Nanobody variants against ubiquitin-related modifier 1

The surface this nanobody covers on Aspergillus oryzae ubiquitin-related modifier 1 is a largely hydrophobic patch of beta sheet, bordered by a glycine-containing loop, a short helix and the C-terminal tail. Charged side chains lie around its rim.

Target: MTTDTEINPESARPEAHGSLSVTVEFTGGLEMLFSNERKHSVTLPARLSDGGRPSISFLLEYLVKNVMKDERKELFMLEDNVRPGILVLINDADWELEGEEKYELQPADNIVFVSTLHGG

Starting nanobody: QVQLVESGGGLVQAGGSLRLSCAASGFTVSDHSMAWYRQAPGKQRELVAAILGDGVLLYADFVKGRFTISRGNAKNTVYLQMNSLSVEDTAVYYCATVLIDRGRRAEEYWGQGTQVTVSS

All structures and binding differences here are computed from predicted interfaces, not measured. Numbering is sequential along each chain and follows no antibody scheme.

At the start, the binder's CDR1 meets the target's tail, CDR2 and nearby framework residues cover target Gly29 to Leu33, and CDR3 lies across the sheet. Every change is in the binder, and each candidate is built on the running best and compared with it.

1. D31L and S33N, both in CDR1, make predicted binding far weaker. Binder Asp31 originally hydrogen bonds to target Leu117 through the backbone, while Ser33 bonds to the backbone of target Gly28 and Ser115. No reliable pose emerges afterward. Asparagine may crowd the serine's close fit, though either change could be responsible.

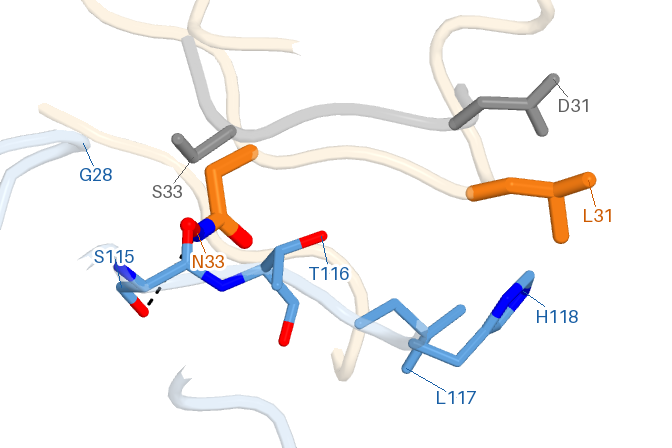
S33N and D31L near target Gly28, Ser115 and Leu117, with old side chains gray, new ones orange and target residues blue. Throughout, dashed lines are the polar contacts of just the one model drawn; some don't hold up in repeat predictions, and the text doesn't count them.

2. With L52D, I100V and R105T, the candidate comes out far behind in the prediction. Beforehand, binder Leu52 in CDR2 rests against target Gly29, Leu30 and Ser115. In CDR3, Ile100 covers target Leu87 and Val114, and Arg105 pairs with target Asp92. The new complex cannot be placed confidently, perhaps because a charge replaces hydrophobic packing and threonine cannot form a salt bridge.

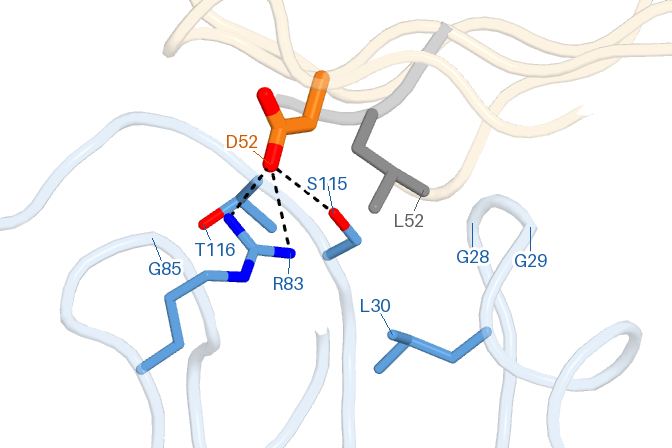
L52D beside target Gly29, Leu30 and Ser115.

3. L52D and I100V alone also give far weaker predicted binding. Keeping binder Arg105 does not restore a dependable pose. Valine only trims a methyl group, so the likelier cause is aspartate at position 52, which would have to shed water to sit against target Gly29 and Leu30.

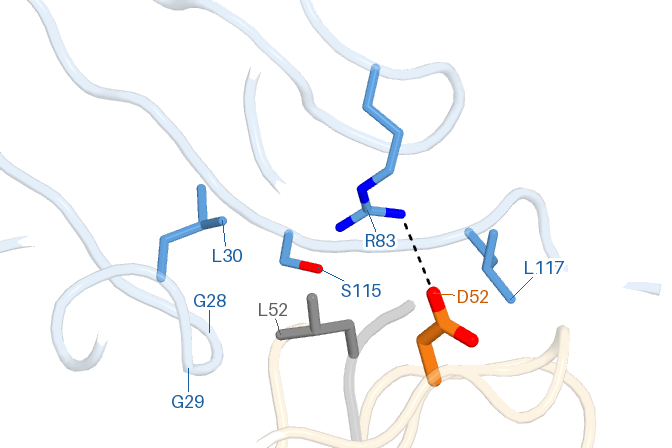
L52D with target Gly29, Leu30, Arg83 and Ser115.

4. D31I, Y59Q and R104N leave predicted binding about level. Binder Ile31 keeps the backbone bond to target Leu117, which needs no particular side chain, and adds packing there. Positions 59 and 104 only graze the target before and after. Binder Ser33 gains one hydrogen bond and loses another, and Gly53 loses its bond to target Ser115, so the effects may cancel.

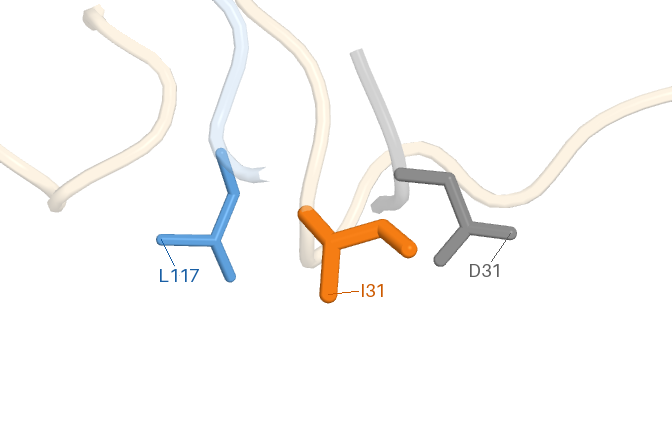
D31I next to target Leu117.

5. For D54W and E108Y, the prediction is essentially a tie. Binder Asp54 and Glu108 give up salt bridges to target Arg83 and Arg38, respectively. Trp54 instead lies against target Arg83, Gly85 and Ile86, and Tyr108 against target Thr27 and Arg38. Aromatic rings pack well on arginine, which may offset the lost charge pairs.

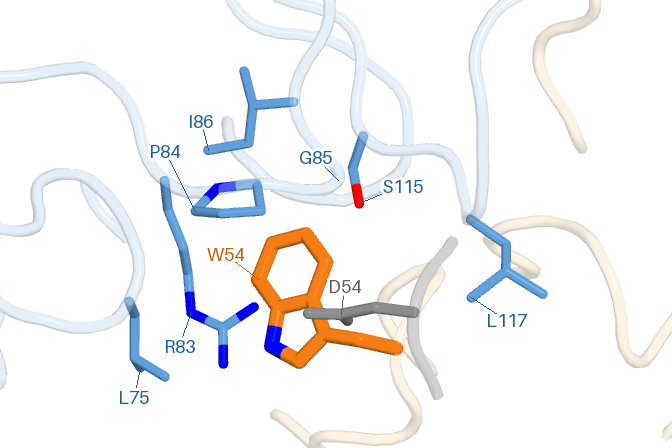
D54W near target Arg83, Gly85 and Ile86.

6. L52S with V98L falls far behind in the prediction. Serine removes most of binder Leu52's packing surface, while leucine adds bulk where Val98, in CDR3, meets target Thr27 and Val114. Either could spoil the fit, and there is no trustworthy pose to distinguish them.

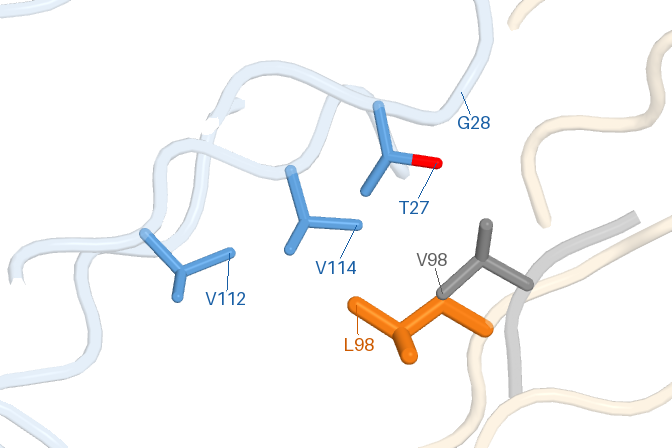
V98L beside target Thr27 and Val114.

7. D31L and L58N weaken predicted binding greatly. Binder Leu58 in CDR2 originally covers Met32 and Leu33 on the target's helix, a greasy pair that polar asparagine probably suits poorly. The new arrangement is uncertain, and D31L may contribute. The starting design is still the running best.

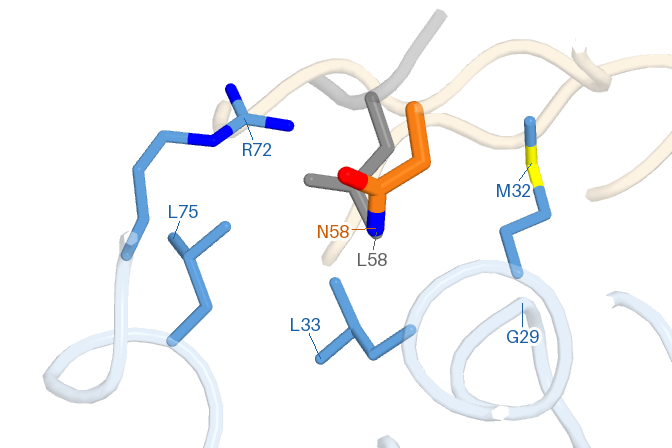
L58N facing target Met32 and Leu33.

8. After I100F and R104K, predicted binding is weaker. Binder Phe100 keeps target Leu87, trades Val114 for Asp94, and makes a backbone hydrogen bond to target His118. Lys104 finds no lasting partner, where arginine had little contact anyway. Elsewhere, binder Asp31 loses its bond to target Leu117 and binder Arg45 approaches the like charge of target Arg38, suggesting an unfavorable shift in docking.

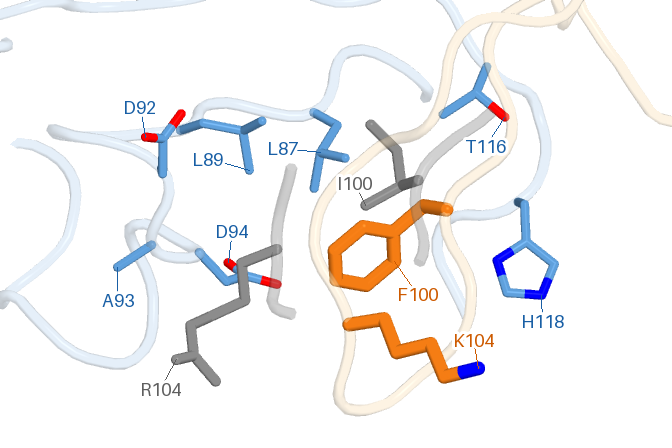
I100F and R104K around target Leu87, Asp94 and His118.

9. G53Q, R104H and A106F come out slightly ahead in the prediction, and all three are carried forward. Where binder Ala106 scarcely reaches the sheet, Phe106 spreads over target Thr27, Leu89, Val112 and Val114. His104 settles against target Asp94, and Gln53 replaces glycine's backbone bond to target Ser115 with its own hydrogen bond while touching Thr116. Covering the hydrophobic sheet plausibly helps, although binder Asp31 loses its bond to the tail and no change is isolated.

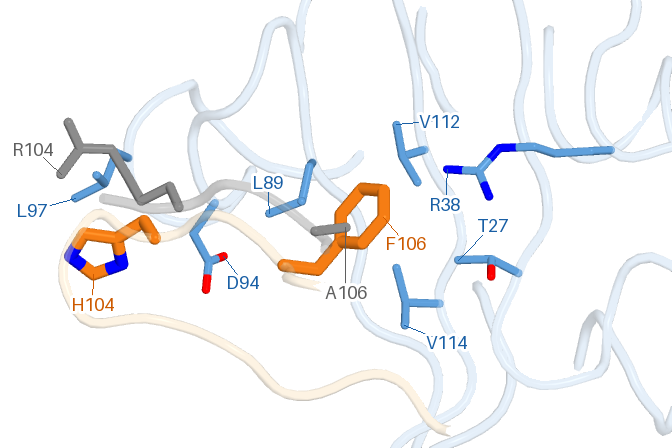
A106F and R104H with target Thr27, Leu89, Asp94, Val112 and Val114.

10. S30V, S33L and Y59F put the candidate far behind in the prediction. Binder Ser30 and Tyr59 have little or no target contact beforehand, whereas Ser33 bonds to the backbone of target Ser115. No convincing pose remains. Together with candidate 1, this suggests that position 33 has little room for anything larger.

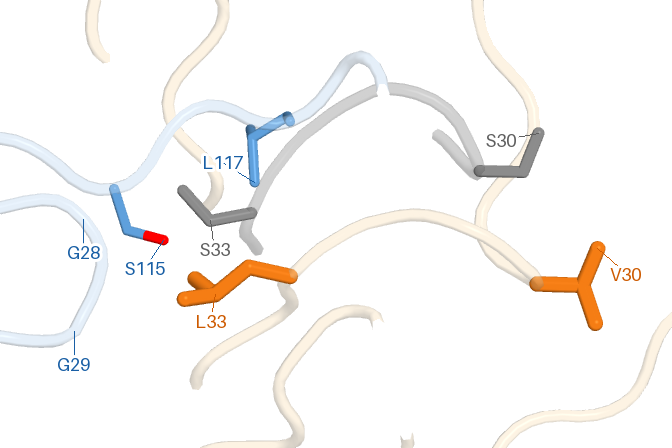
S33L and S30V near target Gly28, Ser115 and Leu117.

11. Q53N plus F106V yields weaker predicted binding. Binder Asn53 keeps a hydrogen bond to target Ser115 and adds others to the backbone of Gly85 and Thr116. Val106, however, only skims the sheet that phenylalanine covers, and binder Glu108 loses its bond to target Thr27. The added polar contacts apparently cannot repay those losses.

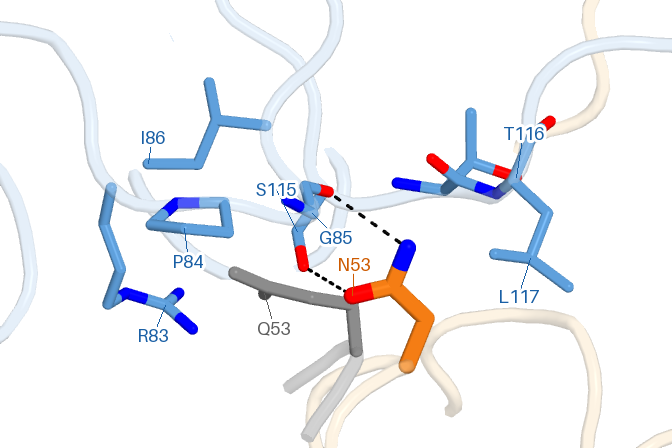
Q53N among target Gly85, Ser115 and Thr116.

12. I100V and H104R make predicted binding slightly stronger, giving a new running best. Binder Val100 retains target Leu87 and adds Thr116, while Arg104 stays against target Asp94 and forms a salt bridge with it. Either could supply the gain. Valine's acceptability here also supports L52D as the main problem in candidates 2 and 3.

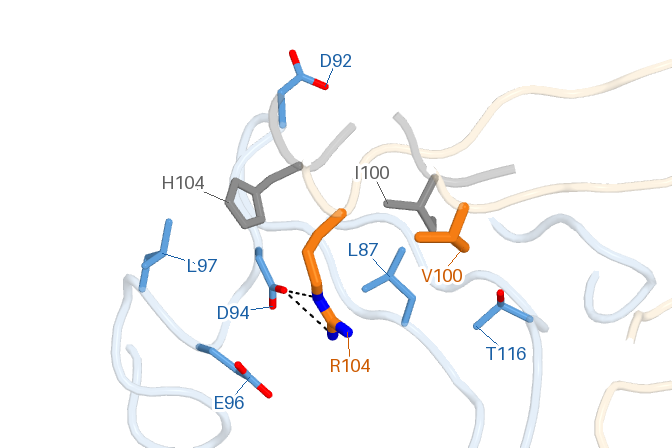
H104R and I100V with target Leu87, Asp94 and Thr116.

13. Q53G and R105T come out ahead in the prediction, and both are kept. Binder Arg105 has no persistent contact by this stage, and threonine only brushes target Leu87, Leu89 and Asp92. Gly53 gives up glutamine's packing on target Gly85, Thr116 and Leu117, but its backbone bonds to Ser115 and His118. Binder Asp31 and Ser33 also gain backbone bonds to target His118 and Thr116, respectively. Removing the side chain may let the tail lie closer.

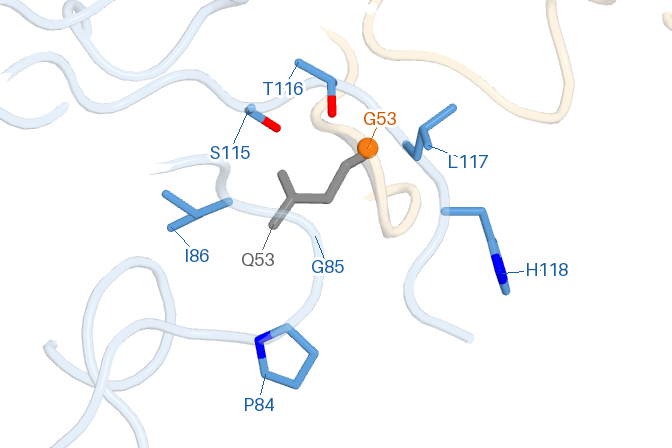
Q53G alongside target Ser115, Thr116, Leu117 and His118.

14. With V56D and T105Y, predicted binding is far weaker. Binder Asp56 in CDR2 keeps valine's contact with target Leu75 and adds a salt bridge to Arg83, while Tyr105 loses threonine's light contact. Meanwhile, binder Asp31, His32 and Ser33 all lose contacts with the tail. That disruption, or placing a charge against leucine, may outweigh the new salt bridge.

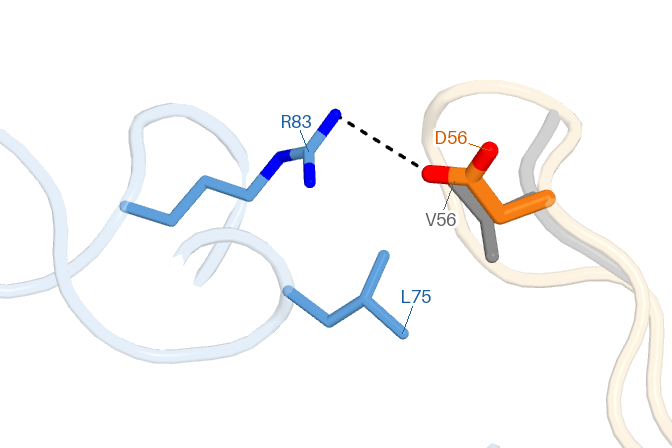
V56D near target Leu75 and Arg83.

15. Y59I and R104H strengthen predicted binding, and this candidate becomes the running best. Binder Ile59, like tyrosine, hardly reaches target Met32. His104 remains against target Asp94 but lacks the salt bridge that arginine by now makes with target Glu96. Binder Asp54 gains contact with target His118, while Gly53 loses its bond to target Ser115. These contacts do not clearly explain the gain.

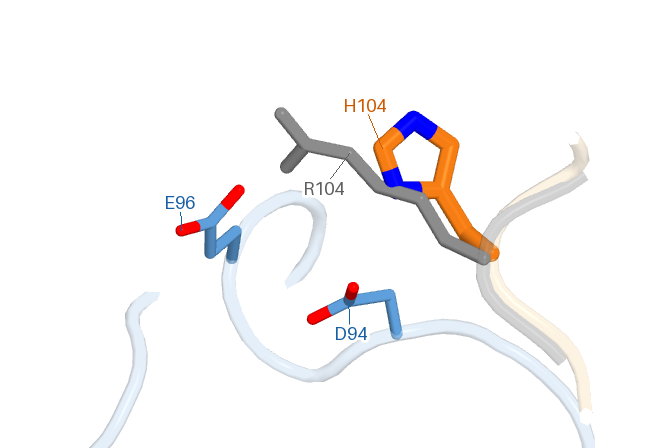
R104H beside target Asp94 and Glu96.

16. D54N and V56W leave the prediction about unchanged, so neither is kept. Binder Asn54 touches target Arg83 without the salt bridge, and Trp56 extends from target Leu75 to Glu74. Binder Asp31 and Ser33 lose backbone bonds to the tail but pick up other contacts, apparently an even trade.

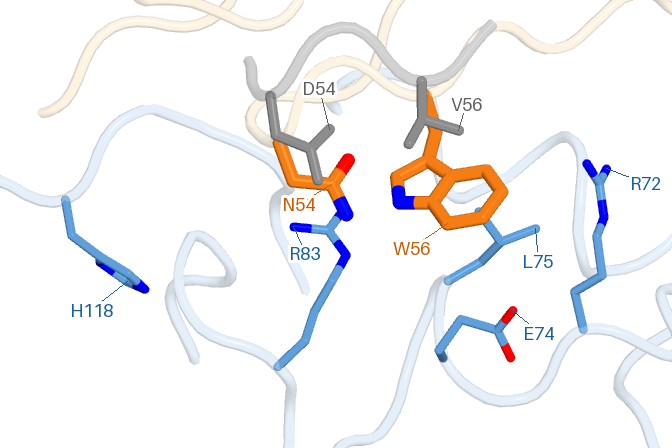
V56W and D54N with target Glu74, Leu75 and Arg83.

The best design overall is candidate 15, which differs from the start by Y59I, I100V, R104H, R105T and A106F. Its predicted binding is far stronger than the start's, with moderate confidence in the modelled interface.

Final nanobody: QVQLVESGGGLVQAGGSLRLSCAASGFTVSDHSMAWYRQAPGKQRELVAAILGDGVLLIADFVKGRFTISRGNAKNTVYLQMNSLSVEDTAVYYCATVLVDRGHTFEEYWGQGTQVTVSS

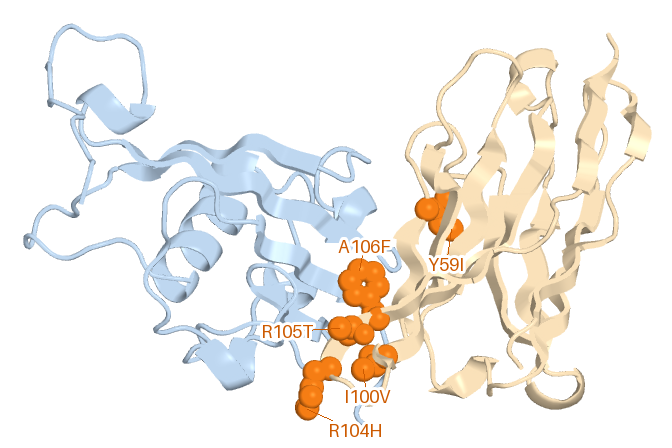
The whole final complex, with the target pale blue, the binder pale orange and side chains that differ from the start as orange spheres.

The predictions favor hydrophobic cover over the target's sheet and helix. On the sheet, that means an aromatic ring at binder position 106, with compact valines at 98 and 100. On the helix, binder Leu47 and Leu58 cover target Met32, and framework Tyr37 hydrogen bonds to target Glu31. Along the tail, small residues are favored, with binder Ser33 and Gly53 seemingly leaving room for backbone pairing.

The rim appears more permissive. Acidic residues at binder positions 54 and 108 pair with target Arg83 and Arg38, though an aromatic pair does about as well. Histidine and arginine at 104 each appear in improved candidates, lying against target Asp94.

Because the changes come in groups, the cautions are inferences. The predictions argue against enlarging binder Ser33, making Leu52 or Leu58 polar, putting a bulky ring at 100, shrinking Phe106, or adding a salt bridge at the expense of contact with the target's tail.